# Fitting a Helical Minibinder to Ribosome-Binding Factor A

How do you grip a surface where charged and greasy side chains lie side by side? Covering a nonpolar patch pays, but stripping water from a neighbouring charge costs energy unless you supply a partner. That is our problem on ribosome-binding factor A, at a site spanning helices, strands and loops.

Here is the target: MANRPGRIKALIERNIMDIVRSEIKDPKIGMVSVNEVDVNSDSTLAKVYVTFFASPHPHHAFEALKKKEGEVRTSLAKKMDLYKVPKVVFVYDESFERADRVEKALKKEEEDLRKLSEEK

And here is our starting minibinder, 63 residues with two helices: MSARERELRRMIRVFNRMLENSRRWLRENQSDSELIRALRKQTKKEIRVKERILRALKKALAQ

Computed backbone of the complex, before any changes:
């Protein structure tokens, strides 16, 4: 059975998201947002970009999640009836922190402009 | 396209993906257990913050 790369990536992404939110129960990990899944061309490796929204210790949560890579792969194999299941590697995604910096810069710019108009 | 615009568009794509995933999870997890109610409440809070940031990213791109 030949699957198109886009369809396989979508299935892997969906299943990984479900596994992480529903099957990985570790208080140190907490709530995980899966931002993107990058599956290589021969489907041997899935890089899973994650962030830890509202975590007081996001890097500790990430360290705990990385220890679960094998467990996630095993669950993925059970959910997918595929000949080959990719190795799962979690990658910490700094996109939230970068986007938060953009928002703060915009708020400061808007606040500075408001202050100028009010100093008259 | 500038590097700034390219990075902003990338961040917007990531946030749209995160929002879609969170909204899908809410649609698929509506049981009335204490655990699911807590996870739904937290997920709704995360969606609101992500939507706020997404609006800021779009505003920055429009400049």
């Amino acid at each position: 059975m030949a699957n198109r790369p886009g369809r396989i990536k979508a299935l892997i992404e969906r299943n990984i998201m479900d596994i992480v939110r529903s099957e990985i129960k570790d208080p140190k990990i907490g709530m995980v947002s899966v931002n993107e899944v990058d599956v290589n061309s021969d489907s041997t490796l899935a890089k899973v970009y994650v962030t830890f929204f509202a975590s007081p210790h996001p890097h500790h949560a990430f360290e705990a999640l990385k220890k679960k890579e094998g467990e996630v792969r095993t669950s993925l194999a059970k959910k997918m009836d595929l000949y080959k299941v990719p190795k799962v590697v979690f990658v910490y995604d700094e996109s939230f922190e970068r986007a938060d910096r953009v928002e703060k810069a915009l708020k400061k710019e808007e606040e500075d402009l408001r202050k100028l108009s009010e100093e008259k | 396209m500038s590097a700034r615009e390219r990075e902003l568009r990338r961040m917007i794509r990531v946030f749209n993906r995160m929002l879609e995933n969170s909204r899908r999870w809410l649609r698929e997890n509506q049981s009335d257990s204490e655990l699911i109610r807590a996870l739904r409440k937290q997920t709704k809070k995360e969606i609101r913050v992500k939507e706020r940031i997404l609006r800021a990213l779009k505003k920055a791109l429009a400049q």

Nothing here is measured; every structure and outcome is a prediction. Each candidate makes substitutions in the running best, initially this starting binder, and we carry them forward only when predicted binding improves.

## 1. Arg13→Pro, Glu28→Thr, Thr43→Asn

On the binder's first helix, Arg13 has no steady partner, while Glu28 pairs with target Arg14 and sits near target Asp18. On the second, Thr43 hydrogen-bonds to target Arg21.

In prediction, this variant looks like a worse binder than the running best. It finds no reliable placement. Proline may disrupt the helix, but we cannot separate that from the other changes.

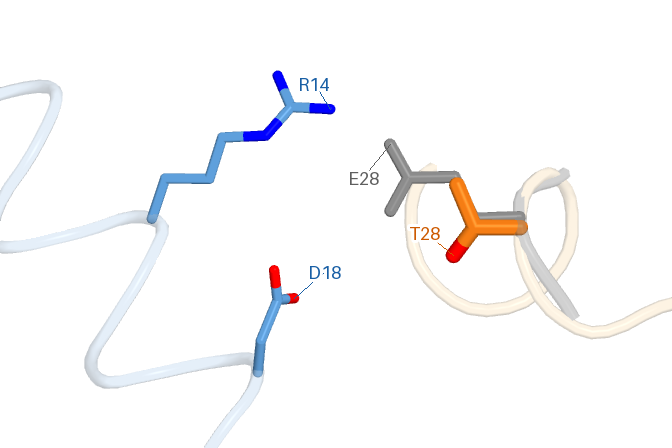
Glu28→Thr, overlaid on the earlier pose near target Arg14 and Asp18, with the old side chain gray, the new orange and target residues blue. The close-ups each come from a single predicted structure, whose polar contacts are dashed; a bond that most other predictions lack is treated as absent in the text.

## 2. Gln63→Arg

Gln63, the binder's last residue, only grazes target Leu106 and Glu109.

Under Gln63→Arg, predicted binding is essentially unaffected. Arginine rests against that leucine and forms a salt bridge with the glutamate, but an ion pair at a mobile chain end may be worth little.

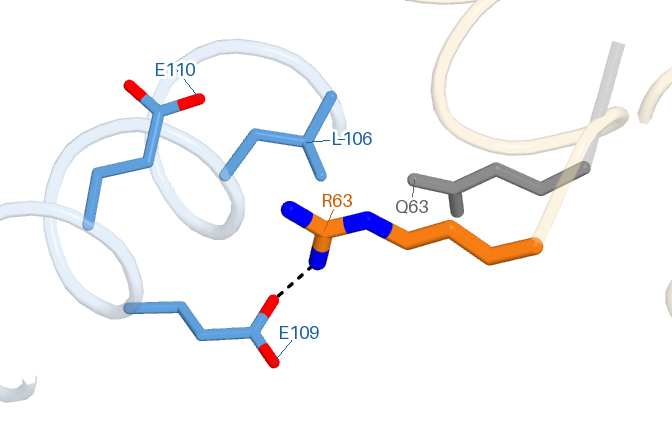
Gln63→Arg beside target Leu106, Glu109 and Glu110.

## 3. Met11→Leu, Leu35→Glu, Ala56→Leu

Met11, on the first helix, lies against target Arg98 and Ala99. On the second, Leu35 brushes target Lys25 and Ala56 meets target Glu103.

Together, these substitutions are predicted to make a far tighter binder, our new running best. Leu11 contacts target Ser95 and Arg98, Glu35 pairs with target Lys25, and Leu56 adds target Leu106. Better packing or charge matching could be responsible; this candidate cannot tell us which.

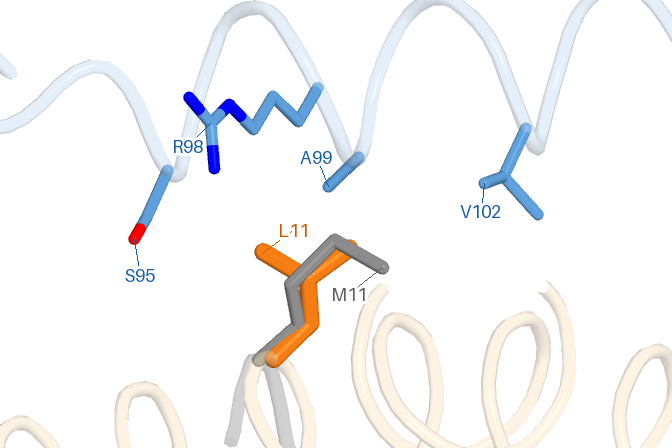
Met11→Leu among target Ser95, Arg98, Ala99 and Val102.

## 4. Gln63→Arg

In the new running best, the terminal Gln63 still skims target Leu106 and Glu109.

For the arginine variant, the computed strength of binding holds steady. The same packing and salt bridge appear, again suggesting that contacts at this tip matter little.

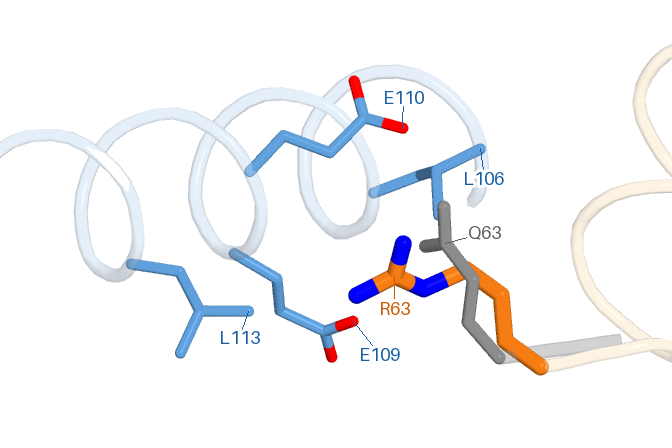
Gln63→Arg near target Leu106, Glu109, Glu110 and Leu113.

## 5. Met18→Arg, Glu34→Gly, Val49→Glu

Met18, on the first helix, rests on target strand residues Ser33 and Asn35. On the second, Glu34 has no lasting contact and Val49 touches target Phe53.

The prediction here is binding greatly weakened relative to the running best. No convincing complex emerges. New charges at packing positions could be costly, and so could glycine's flexibility within a helix.

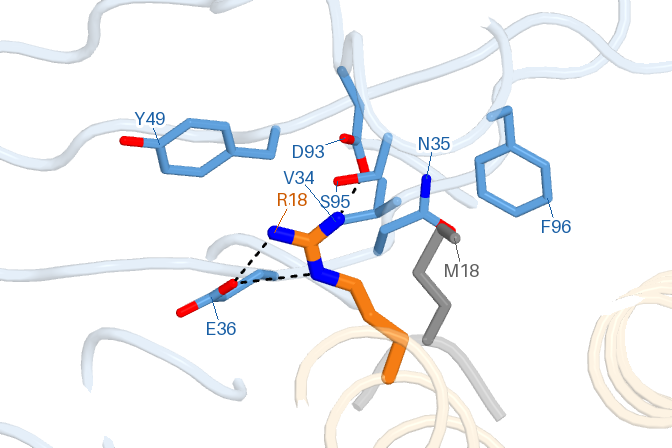
Met18→Arg with target residues including Asn35, Glu36, Tyr49 and Asp93.

## 6. Met18→Arg

Now we see the substitution at binder Met18 alone, over target Ser33 and Asn35.

As modelled, this variant looks like a far worse binder than the running best. Again there is no dependable placement, so arginine is sufficient for a large loss. Presumably its long, charged side chain cannot fit or stay hydrated where methionine sits.

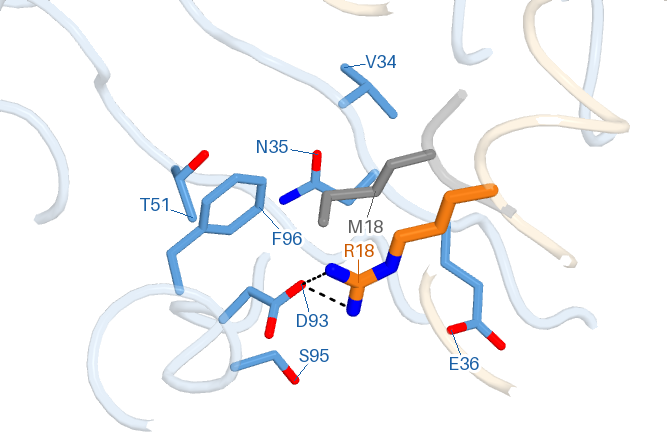
Met18→Arg with target residues including Val34, Asn35, Thr51 and Phe96.

## 7. Leu56→Ala

Leu56, on the binder's second helix, touches target Glu103 and Leu106. This substitution restores the original alanine.

Under Leu56→Ala, predicted binding is better, and we carry it forward. Ala56 keeps only the glutamate contact. Elsewhere, binder Arg10 and Ser22 gain hydrogen bonds to target Ser95 and Arg21, respectively, and binder Leu11 reaches target Ala99. The smaller side chain may let the helices settle better. Candidate 3's gain therefore probably comes from Leu11, Glu35 or both.

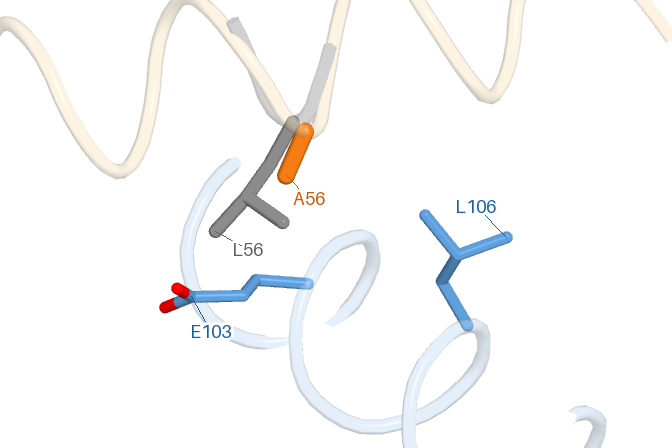
Leu56→Ala against target Glu103 and Leu106.

## 8. Gln42→Asp

Gln42, on the binder's second helix, leans on target Met31.

Gln42→Asp is expected to make the binder neither tighter nor looser. The shorter aspartate scarcely reaches the methionine, while binder Arg17 gains a hydrogen bond to the backbone of target Asn35. These effects may be small, or may cancel.

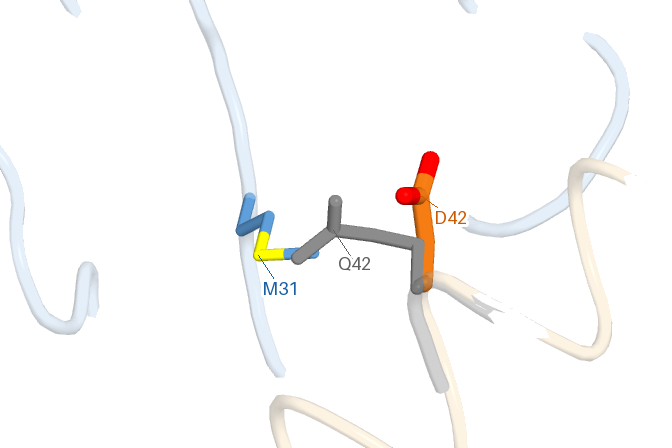
Gln42→Asp beside target Met31.

## 9. Arg10→Ser

Arg10, on the first helix, hydrogen-bonds to target Ser95 but lies near the like charge of target Arg98.

For the serine variant, the predicted strength of binding shrinks. Ser10 finds no steady partner, and binder Ser22 and Arg24 lose their links to target Arg21 and Asp18. Arginine's reach apparently outweighs the repulsion.

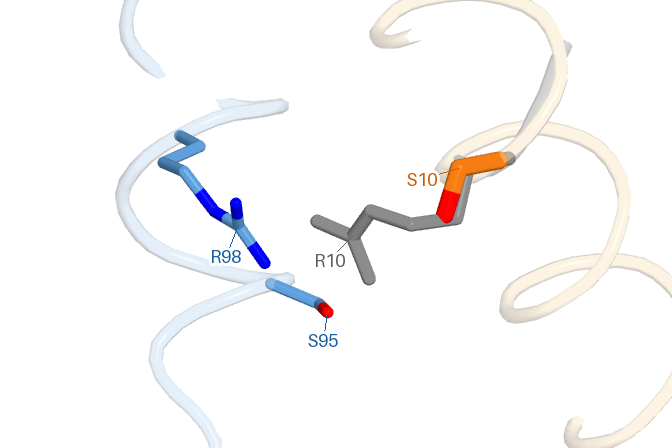
Arg10→Ser near target Ser95 and Arg98.

## 10. Asn21→Ser

Further along the binder's first helix, Asn21 sits against target Met17.

The computed verdict is weaker binding than the running best. Serine only brushes target Met17 and Glu36, and the same links from binder Ser22 and Arg24 disappear. It may be too short to support this stretch of interface.

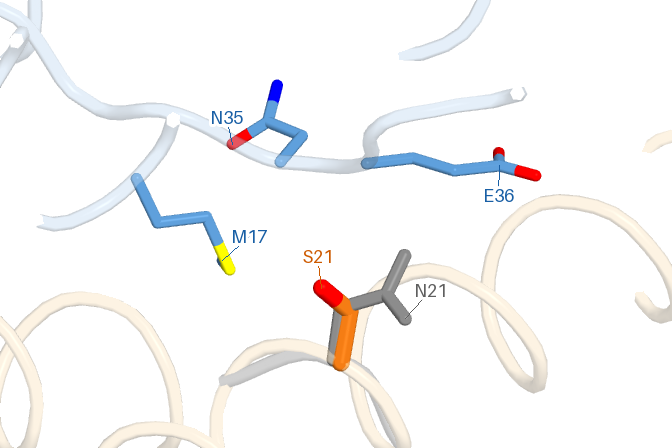
Asn21→Ser near target Met17, Asn35 and Glu36, with the old binder overlaid on the new pose.

## 11. Thr43→Tyr

Thr43, on the second helix, makes a hydrogen bond with target Arg21.

The tyrosine variant looks, in prediction, like a worse binder than the running best. Packing replaces the hydrogen bond, and binder Ser22 and Trp25 lose their hold on that arginine. The large ring plausibly disturbs its neighbours.

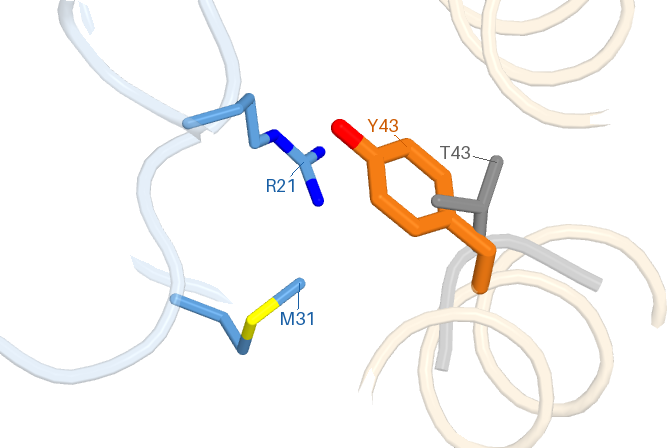
Thr43→Tyr beside target Arg21 and Met31.

## 12. Ser22→Glu, Arg52→Lys, Ile53→Val

First-helix Ser22 hydrogen-bonds to target Arg21. On the second helix, Arg52 packs and pairs with target Glu103, while Ile53 covers target Phe96 and Ala99.

Under these substitutions, modelled binding is far worse. Glu22 gains a salt bridge to target Arg21, but Lys52 hardly reaches the glutamate and Val53 loses the phenylalanine. Shortening both neighbours may loosen the second helix's grip, though no substitution is isolated.

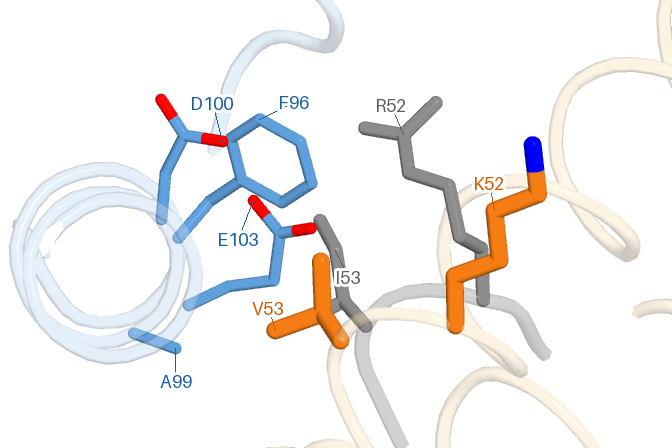
Ile53→Val and Arg52→Lys facing target Phe96, Ala99, Asp100 and Glu103.

## 13. Phe15→His

Phe15, midway along the binder's first helix, presses against target Phe96 and Ala99.

Phe15→His is predicted to make a tighter binder, which becomes the running best. Histidine lies against target Ser95, and the whole binder shifts. Its Arg10 gains salt bridges to target Glu36 and Asp93, while its Arg17, Asn21 and Ser22 give up earlier contacts. The benefit may come from this repositioning, allowed by a smaller ring.

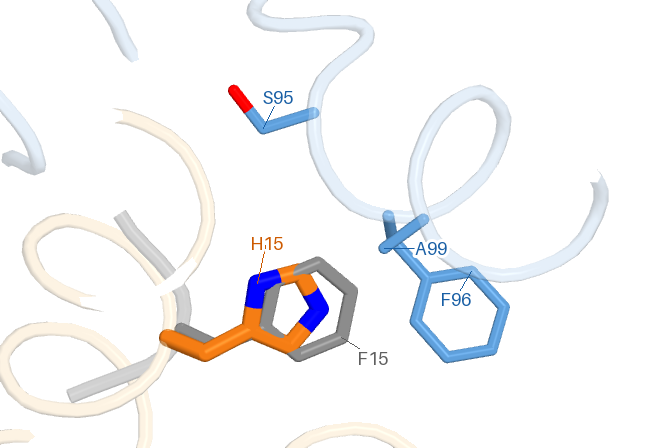
Phe15→His near target Ser95, Phe96 and Ala99, with the old binder overlaid on the new pose.

## 14. Met18→Arg

In the shifted arrangement, binder Met18 lies on target strand residues Asn35 and Thr51.

For the arginine variant, the expected strength of binding falls sharply. No credible docking emerges, suggesting that this spot still cannot accommodate a bulky charge.

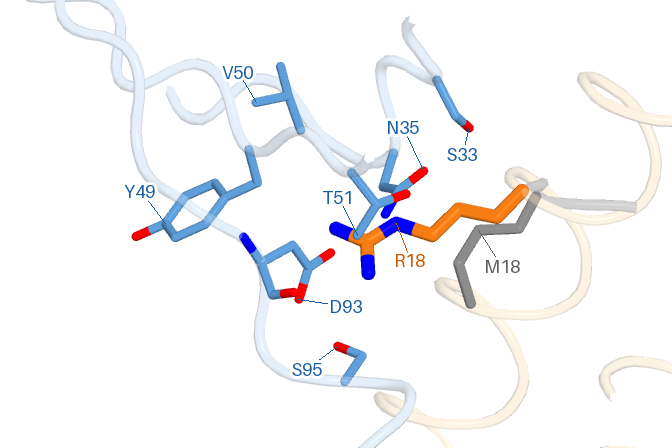
Met18→Arg, overlaid on the earlier pose, with target residues including Ser33, Asn35, Tyr49 and Thr51.

## 15. Glu46→Val

Glu46, on the second helix, meets a target loop, lying against Phe53 and hydrogen-bonding to the backbone of Ala54.

The prediction for Glu46→Val is weakened binding. Valine makes only glancing contact with either residue, probably because it lacks both the length and the hydrogen-bond acceptor.

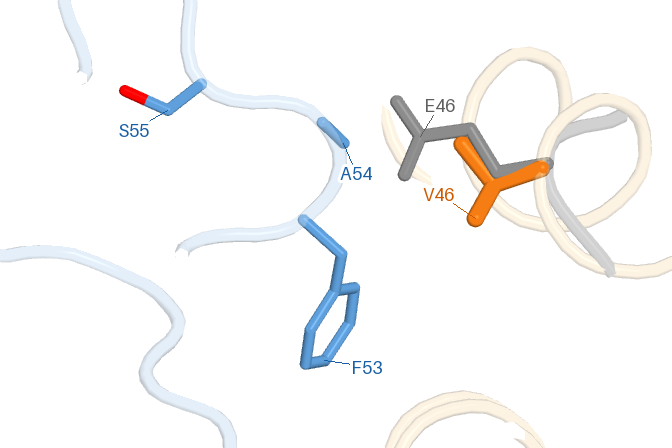
Glu46→Val beside target Phe53, Ala54 and Ser55.

## 16. Arg10→Ile, Leu39→Ala, Ile53→Val

Binder Arg10 now engages target Glu36, Asp93 and Ser95. On the second helix, Leu39 touches target Met31, and Ile53 meets target Ala99, Asp100 and Glu103.

As computed, this variant looks like a far worse binder than the running best. Without a trustworthy placement, we can only suspect that lost salt bridges and reduced packing add up.

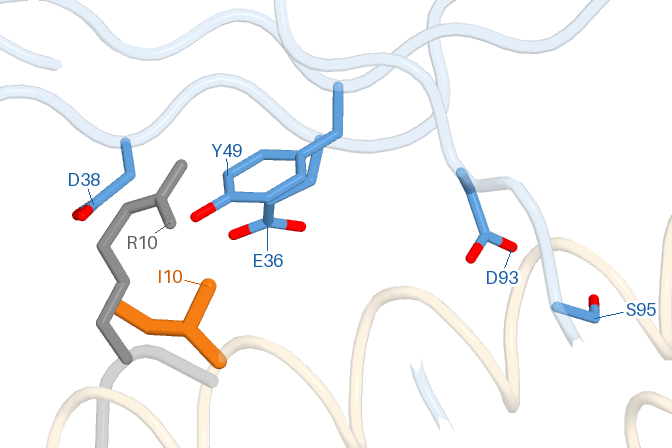
Arg10→Ile with target Glu36, Asp38, Tyr49, Asp93 and Ser95.

## 17. His15→Leu

Back on the binder's first helix, His15 rests against target Ser95.

Under His15→Leu, predicted binding is about the same, so histidine stays. Leucine touches target Ala99, and binder Met18 and Ala60 gain packing on target Phe96 and Leu106. Binder Arg10 loses its salt bridges, however, and Leu8 leaves target Val102. The trade appears roughly even.

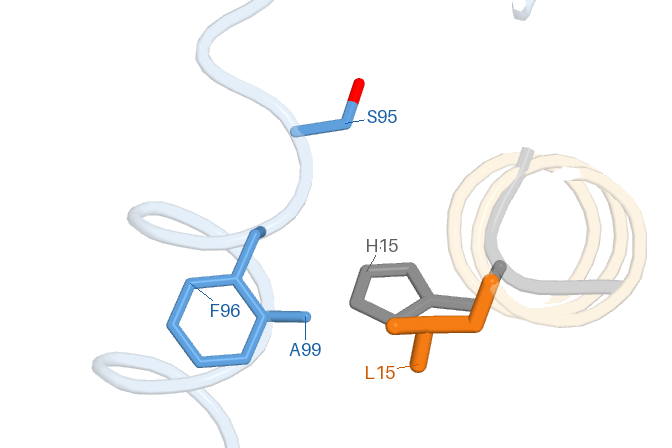
His15→Leu near target Ser95, Phe96 and Ala99.

## 18. Met18→Gln, Ile53→His, Ala56→Asn

Binder Met18 covers target Asn35 and Thr51. On the second helix, Ile53 meets target Ala99, Asp100 and Glu103, and Ala56 shares that glutamate.

These substitutions are expected to make a looser binder. Gln18 loses target Thr51, His53 exchanges target Glu103 for Phe96, and Asn56 hydrogen-bonds to target Glu103 and touches Leu106. Burying these polar groups may cost more than their contacts repay, though we cannot apportion the loss.

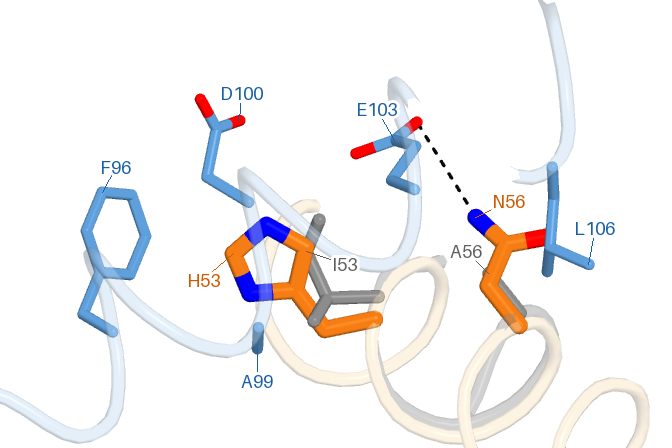
Ile53→His and Ala56→Asn facing target Phe96, Ala99, Asp100, Glu103 and Leu106.

## What this target wants

Our overall best is candidate 13, carrying Met11→Leu, Phe15→His and Leu35→Glu, and predicted to bind far better than the start.

Here is its sequence: MSARERELRRLIRVHNRMLENSRRWLRENQSDSEEIRALRKQTKKEIRVKERILRALKKALAQ

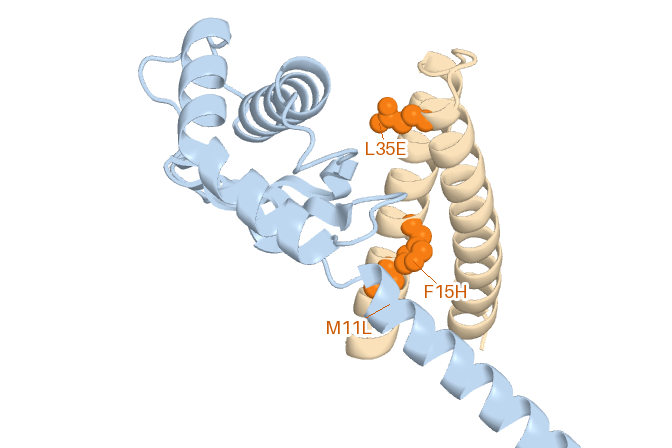
The final complex, with the target pale blue, the binder pale orange and side chains that differ from the start as orange spheres.

On the binder's first helix, the predictions favor uncharged, flexible methionine at 18, over target Asn35 and Thr51. They favor arginine at 10, reaching target Glu36, Asp93 and Ser95, and asparagine over serine at 21. At 15, histidine beats phenylalanine, and leucine does about as well as histidine. Leu11 is supported only jointly with the second helix's Glu35.

On that second helix, they favor glutamate at 46 against the target loop at Phe53 and Ala54, and small residues at 43 and 56. Binder Arg52 and Ile53, beside target Glu103, look worth keeping, although that evidence comes only from combined substitutions.

Above all, the predictions argue against arginine at binder position 18. They also discourage shortening the polar side chains at 10, 21 and 46, or adding bulk at 43 and 56. And an extra contact is no guarantee: a salt bridge from the binder's tip leaves predicted binding where it was.